Designing a nanobody against XisI

The surface this nanobody covered on XisI, a protein from the Terrabacteria group, was mostly helical. It mixed acidic glutamates with small polar side chains and hydrophobic patches, and it took in a phenylalanine from a neighbouring strand. All structures and binding effects described here were predicted by computation, and none was measured.

Target sequence: MDKLERYREYVQEFLVTQGSYKPSYGDVEVEQVFDTVRDHYQIVHVGWENKQRVYGCSIHIDIKDEKIWIQWNSTEIDIASELVSMGVPKQDIVIGFHSPFKRQFTDYAVG

Starting nanobody: QWQLVESGGGLVQAGGSLRLSCTASGFTVSTRLMGWYRQTAGNEREWVAFILRSGSTRYADSVKGRFTISRDNAKNTVYLQMNSLKPEDTAVYYCAAVKITGGRVYLYWGQGTPVTVSS

A model of the two together, with the target as the first chain:
Amino acid sequence: MDKLERYREYVQEFLVTQGSYKPSYGDVEVEQVFDTVRDHYQIVHVGWENKQRVYGCSIHIDIKDEKIWIQWNSTEIDIASELVSMGVPKQDIVIGFHSPFKRQFTDYAVG
Amino acid sequence: QWQLVESGGGLVQAGGSLRLSCTASGFTVSTRLMGWYRQTAGNEREWVAFILRSGSTRYADSVKGRFTISRDNAKNTVYLQMNSLKPEDTAVYYCAAVKITGGRVYLYWGQGTPVTVSS
């Protein structure tokens, strides 16, 4: 299995754990939006809480340039640390929600 | 061929404990996301717990602090320790393995083990 296919497996496996969590939200669904053709992966919350419309992406991960880009994370989970634990080298992880300047002060890749 | 065999279900009084086991064959449990789901009559299967390849665990809010998922790689077995059981925990419990092939996510299931919690 080549590196890209391994990374697709790791990202999807991790996100399945994040998208299987439904029962704590009344009428809110947690949807796994996986585009394995263009390598865009999201967890989206959609529904109603009381009388308020709920819609938002909690996690967005891309795979591009043979690296895993964490583009958005509104959760308390350290996604990069989880990916490292699954076997992804730190140099193949980009904290995309940080500016390129801030990325220089992490152990992860700048781009 | 992937196979999962659950055991350890039964009848228990509220406040009691049970330990469920899931023995896998055809793959190694440490190489896959493994989990437990449960199902009551007339409802869809509900996620209970996951254990990731890394050993990290995740739990549904309804069981957090009462249930513990673990694995024994030498026995190729995943466990669900269920403590402080409540009547609403009554369900058929299924072990699950996640397989990703050709970019598609598949869930493999065991036969299920019934758990009844009496008040």

Residues are numbered sequentially along each chain, not by an antibody scheme. At the outset, binder L33 in CDR1 lay against target E13, V16 and T17, and framework W47 covered target S20 and Y21. In CDR2, binder R53 formed salt bridges with target E9 and E13. In CDR3, binder I100 met target Q12 and E13, while binder V105 met target V16 and F34. This design was the first running best, and each candidate was made from the running best and compared with it.

1. The first candidate changed S to L at position 54 and Y to I at position 59, both in CDR2. Computed binding went down. The serine had rested on target S85, while the tyrosine had no stable partner. The candidate could not be placed reliably on the target, and neither edit could be singled out.

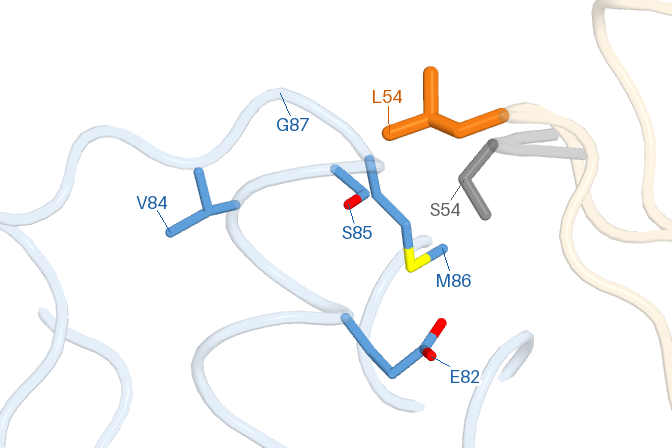
S to L at position 54 near target E82, S85 and M86, with the old side chain gray, the new one orange and target residues blue. Each close-up shows one of several predicted models, with close polar atoms joined by dashes; the discussion ignores those that don't recur across predictions.

2. Changing L to F at position 33 and G to S at position 103 was predicted to be harmful. The leucine had fitted against target E13, V16 and T17, with a backbone hydrogen bond to E13, whereas the CDR3 glycine only grazed target Q12 and T36. A ring may have been too bulky against the helix, but no dependable structure emerged to show it.

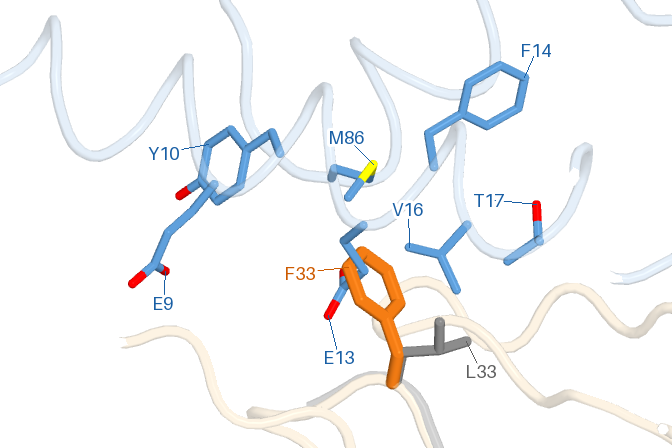
L to F at position 33, beside target E13, V16 and T17.

3. With I to N at position 100, computed binding fell. The isoleucine had leaned on target Q12 and E13, whose side chains have nonpolar stems. A polar amide probably covered these less well, although the new arrangement remained uncertain.

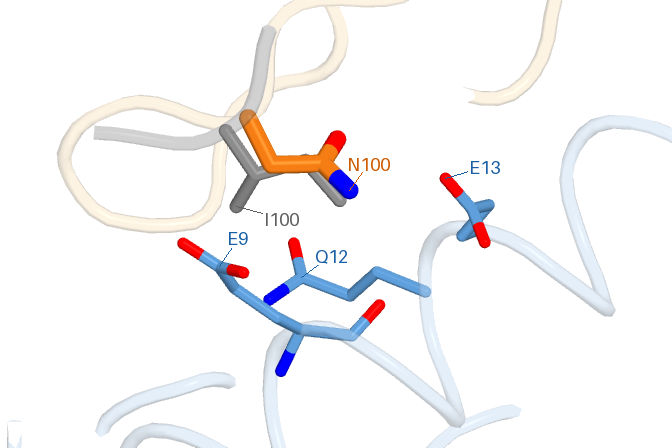
I to N at position 100, with target E9, Q12 and E13.

4. This candidate paired S to K at position 56 with G to Y at position 103, and was predicted to be harmful. The CDR2 serine had hydrogen-bonded to target E82. A lysine might seem a natural partner for that acid, but both edits added bulk near the target, and no convincing complex was found.

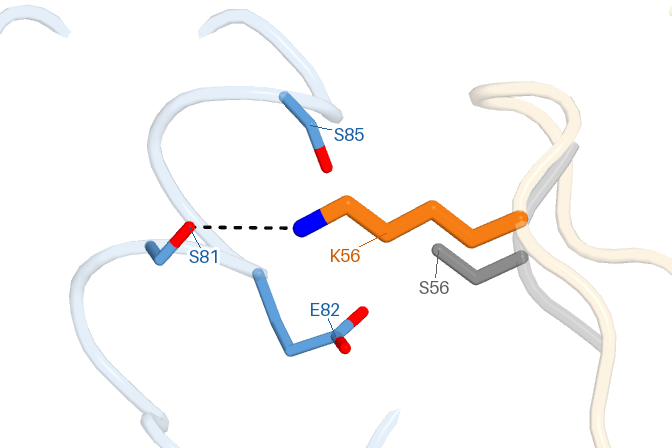
S to K at position 56, near target S81, E82 and S85.

5. After L to Y at position 52, computed binding went up sharply. The CDR2 leucine had simply rested on target T17. The tyrosine hydrogen-bonded to T17 and lay against target E13 and M86, suggesting that a long ring with a polar tip suited this mixed surface. Elsewhere, framework Y37 gained a hydrogen bond to target S20 and binder W47 reached target T17, while some packing was lost, including that of binder L33 on T17. This candidate became the running best.

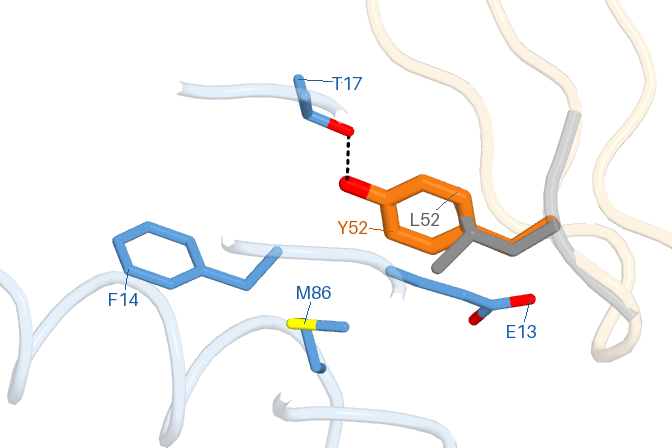
L to Y at position 52, among target E13, F14, T17 and M86.

6. The edits R to K at position 53, R to Y at position 58 and Y to K at position 59 were together predicted to be very harmful. In the running best, binder R53 paired with target E9 and E13, and binder Y59 made a backbone hydrogen bond to target Y21. Binder R58 lay on target T17, formed a salt bridge with E82 and hydrogen-bonded to S85. Disturbing so much of this CDR2 network may explain why the candidate had no clear placement.

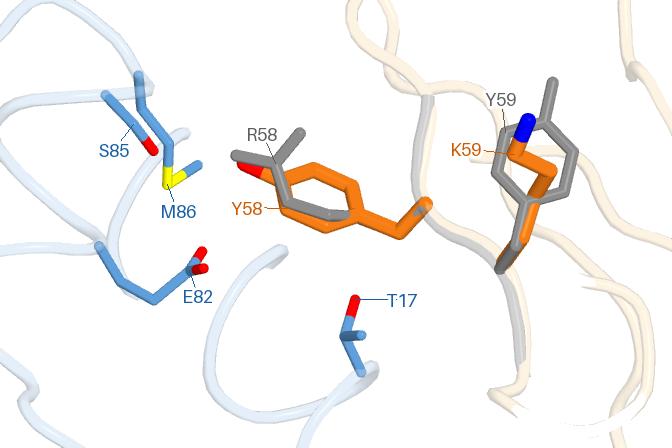
R to Y at position 58 and Y to K at position 59, with target T17, E82, S85 and M86.

7. On its own, Y to H at position 59 sent computed binding far down and left the complex ill defined. The tyrosine's link to target Y21 was a backbone hydrogen bond, which histidine could in principle keep, so the contacts did not explain the loss.

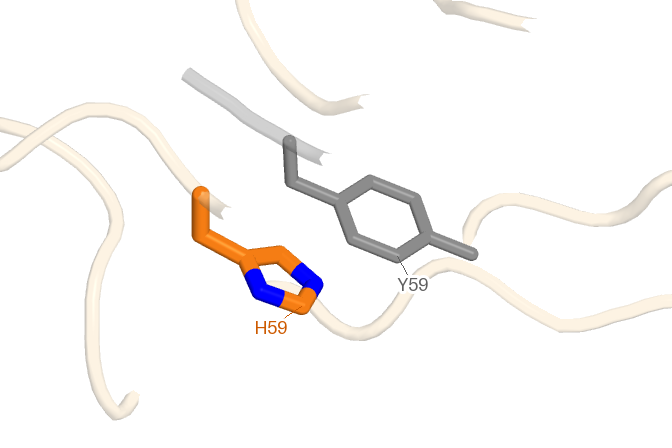
Y to H at position 59, with no target residue close enough to be drawn.

8. Next came T to S at position 31 and L to F at position 107, a pair predicted to be helpful. Position 31, in CDR1, had no lasting contact before or after. In CDR3, the phenylalanine just brushed target V16, where the leucine had made no consistent contact. So light a touch hardly explained the gain. Both edits were carried forward.

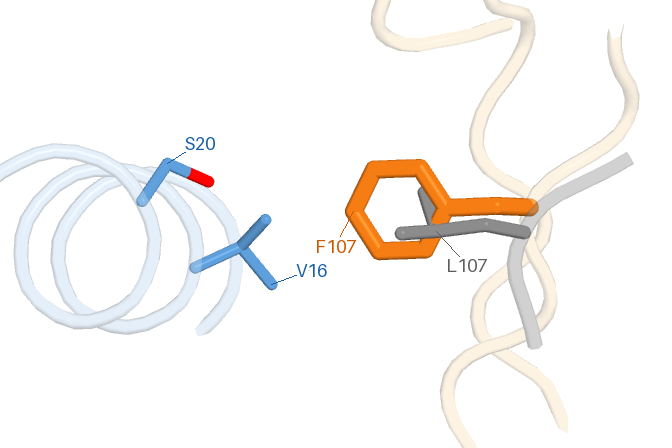
L to F at position 107, near target V16 and S20.

9. A candidate combining Y to F at position 52, R to H at position 53 and G to S at position 103 was predicted to be very harmful. It gave no trustworthy structure. Phenylalanine lacks the hydroxyl that tyrosine could offer target T17, and the shorter, mostly neutral histidine is a poor substitute in salt bridges to target E9 and E13. Either loss could have mattered, as could replacing the glycine near target F34 and T36.

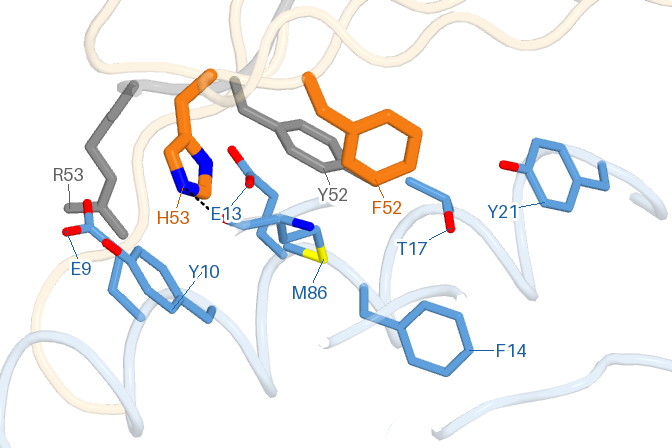
Y to F at position 52 and R to H at position 53, with target E9, E13, T17 and M86.

10. The edit S to V at position 54 raised computed binding. By now the serine had no steady partner, whereas the valine nestled against target Y10 and M86, probably a better match for that hydrophobic patch. Binder Y52 added packing against target T17, and binder R53 lost its backbone hydrogen bond to target E13. The valine joined the running best.

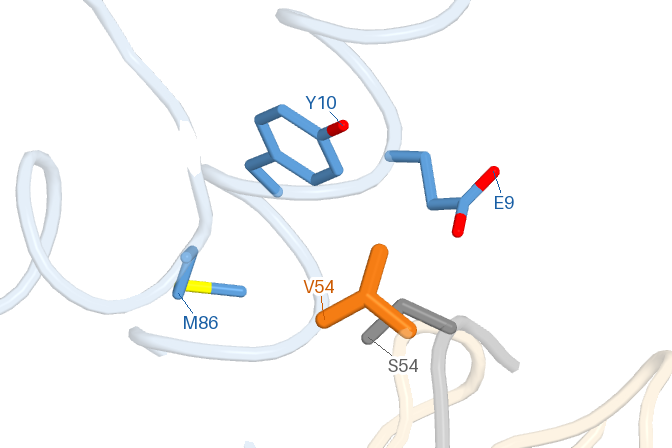
S to V at position 54, beside target E9, Y10 and M86.

11. In CDR3, K to E at position 99 came with V to P at position 105, and computed binding went down. The proline kept the valine's contact with target V16 but not with F34. Position 99 engaged the target in neither form, though a charge reversal may have been unfavorable near an acidic surface. Contacts also shifted elsewhere, leaving the cause open.

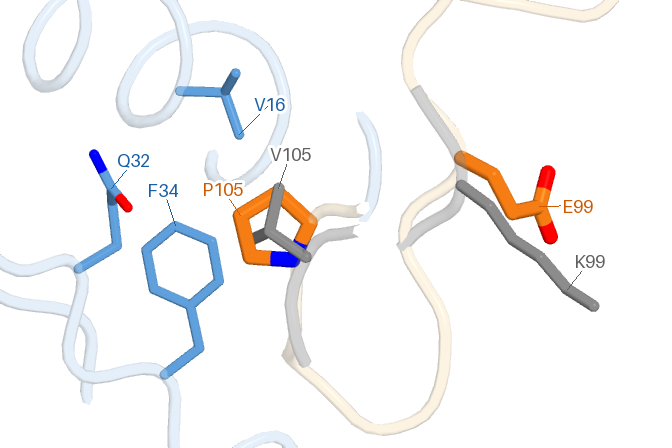
V to P at position 105 and K to E at position 99, with target V16, Q32 and F34.

12. Swapping R to K at position 58 was predicted to be very harmful. The lysine kept the salt bridge to target E82 and found a hydrogen bond to target Y21, but gave up the arginine's contacts with target T17 and S85. Binder W47 also came away from T17, and binder F50 from target V16. Charge alone was apparently not enough, and arginine's broad, branched tip may have been needed to tie these residues together.

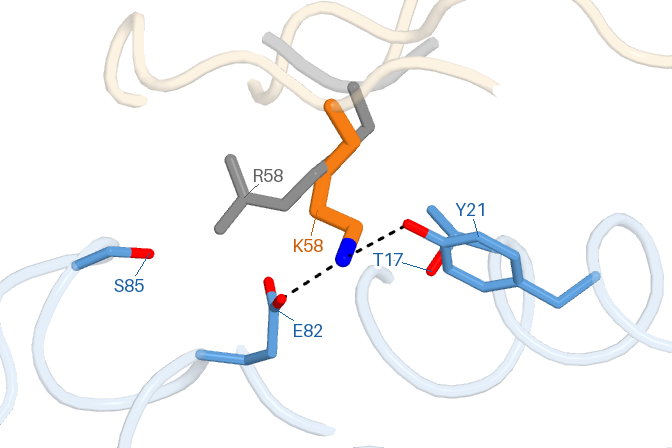
R to K at position 58, among target T17, Y21, E82 and S85.

13. Together, S to A at position 56 and V to P at position 105 were predicted to be harmless, leaving computed binding about level. The alanine lost the serine's hydrogen bond to the backbone of target S85, and the proline again lost target F34, while binder R58 gained packing on target E82. This hinted that the glutamate at position 99 had been the liability in candidate 11. The running best stayed as it was.

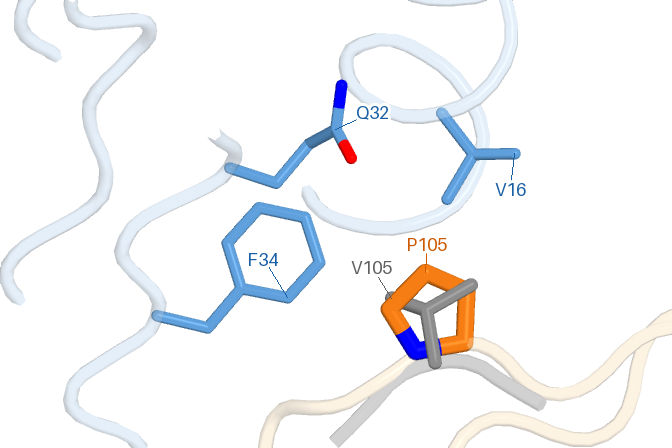
V to P at position 105, near target V16, Q32 and F34.

14. With V to Q at position 54 and F to R at position 107, computed binding hardly moved. The glutamine still lay on target Y10 and M86 and added a hydrogen bond to the M86 backbone. The arginine, like the phenylalanine, only skimmed target V16 and S20. Binder Y37 lost its bond to S20, so gains and losses may have cancelled. Neither edit was kept.

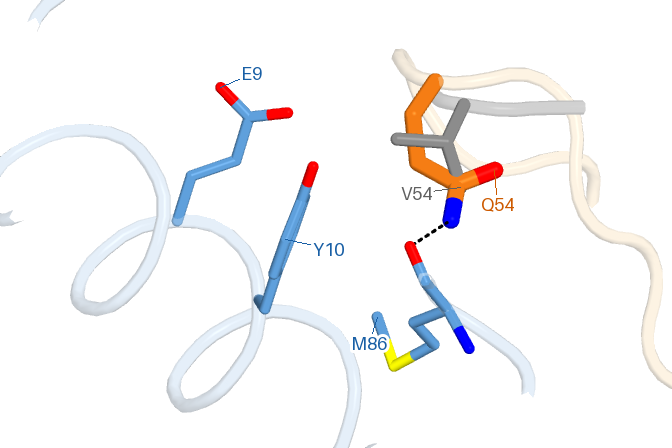
V to Q at position 54, beside target E9, Y10 and M86.

15. The pairing of Y to M at position 52 with I to L at position 100 lowered computed binding steeply. The methionine held target M86 but lost E13 and T17, and the leucine held target Q12 but lost E13 and F34. Both replacements were hydrophobic, which suggested that shape and hydrogen bonding mattered too.

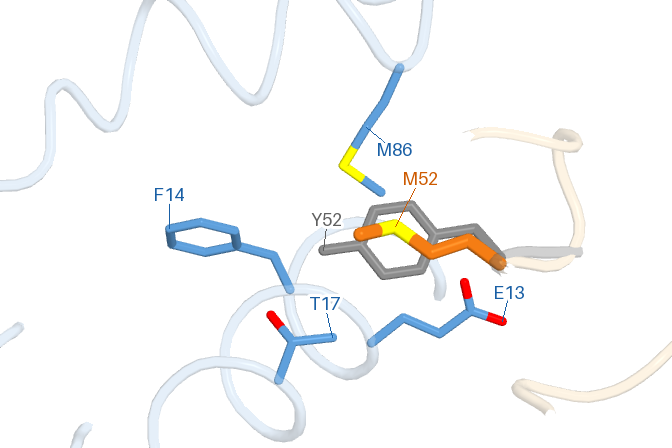
Y to M at position 52, with target E13, F14, T17 and M86.

16. This candidate carried T to A at position 28, R to L at position 32 and S to A at position 56, and computed binding went up. Neither new CDR1 residue engaged the target, although the old arginine had grazed target E13. Binder A56 gave up the bond to the backbone of target S85. Meanwhile, binder R58 gained a hydrogen bond to the backbone of target E82, and binder I100 reached target V16. The benefit may have been indirect, with no single edit to credit. All three entered the running best.

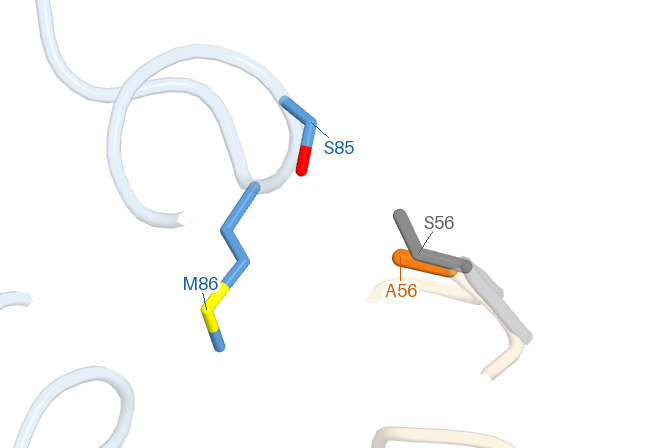
S to A at position 56, near target S85 and M86.

17. Changing V to K at position 105 and F to L at position 107 was predicted to be very harmful. The valine had sat on target V16 and F34, with the phenylalanine at the fringe of V16. A charge on that hydrophobic patch was a plausible cause, but the candidate could not be positioned with any certainty.

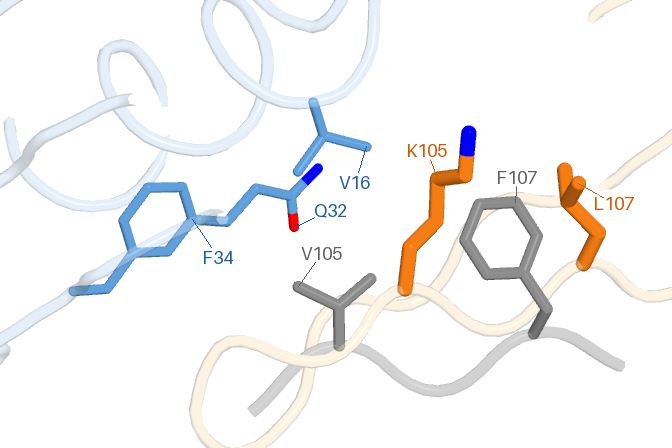
V to K at position 105 and F to L at position 107, with target V16, Q32 and F34.

18. After Y to E at position 52, computed binding dropped a long way, and no reliable complex remained. The edit removed the residue that had spanned target E13, T17 and M86. It also put a negative charge near E13, where repulsion was likely.

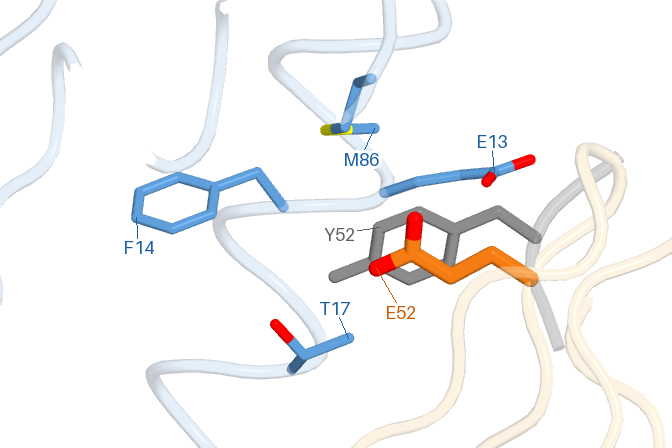
Y to E at position 52, among target E13, F14, T17 and M86.

19. The combination of R to S at position 53, V to I at position 54 and V to M at position 98 was predicted to be very harmful. The isoleucine added target M86 to the valine's contact with Y10, and the CDR3 methionine settled on target V16. The serine hydrogen-bonded to target E13 but could not replace the salt bridges to E9 and E13, and framework contacts with target T17 and S20 fell away. These losses probably outweighed the extra packing.

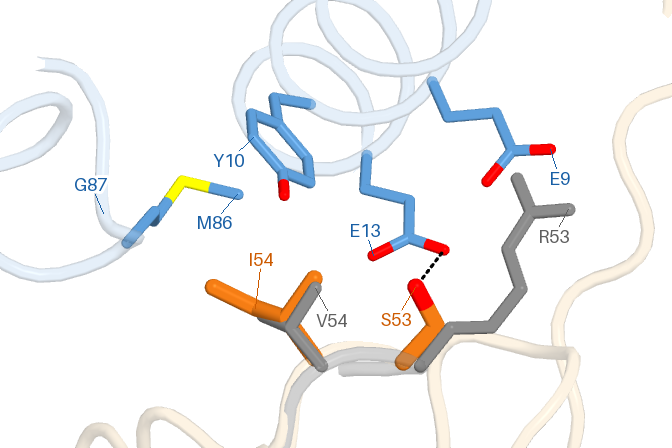
R to S at position 53 and V to I at position 54, with target E9, Y10, E13 and M86.

The overall best was candidate 16, whose predicted binding was far better than that of the start and whose interface was modelled with confidence. Its new residues were A28, S31, L32, Y52, V54, A56 and F107.

Final nanobody: QWQLVESGGGLVQAGGSLRLSCTASGFAVSSLLMGWYRQTAGNEREWVAFIYRVGATRYADSVKGRFTISRDNAKNTVYLQMNSLKPEDTAVYYCAAVKITGGRVYFYWGQGTPVTVSS

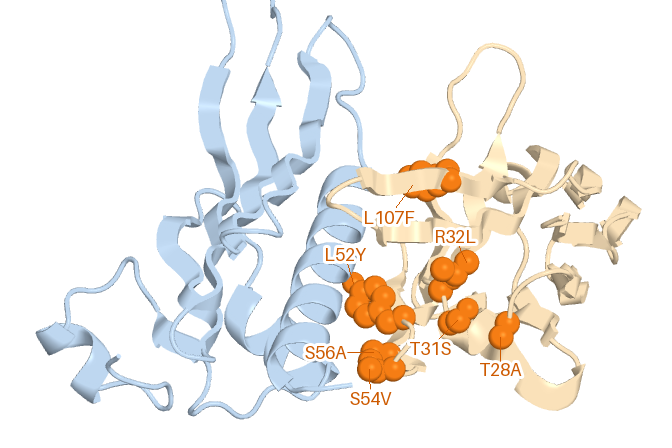
The whole final complex, with the target pale blue, the binder pale orange and side chains that differ from the start as orange spheres.

Against this target, the predictions favored an interface centred on CDR2. They preferred tyrosine at binder position 52, spanning target E13, T17 and M86, with arginine at 53 facing target E9 and E13 and arginine at 58 facing target E82 and S85. At position 54 they favored a side chain able to lie against target Y10, such as valine. In CDR3, isoleucine at 100 and a small nonpolar residue at 105 covered target V16 and F34. Binder L33, Y37, W47 and F50 completed the contact from target E13 to Y21.

The predictions argued against an acid at binder position 52, lysine at 58 and asparagine at 100, and against replacing Y59 despite its modest contact. Less directly, because those edits came with others, they also disfavored giving up the arginine at 53 or putting a charge at 105.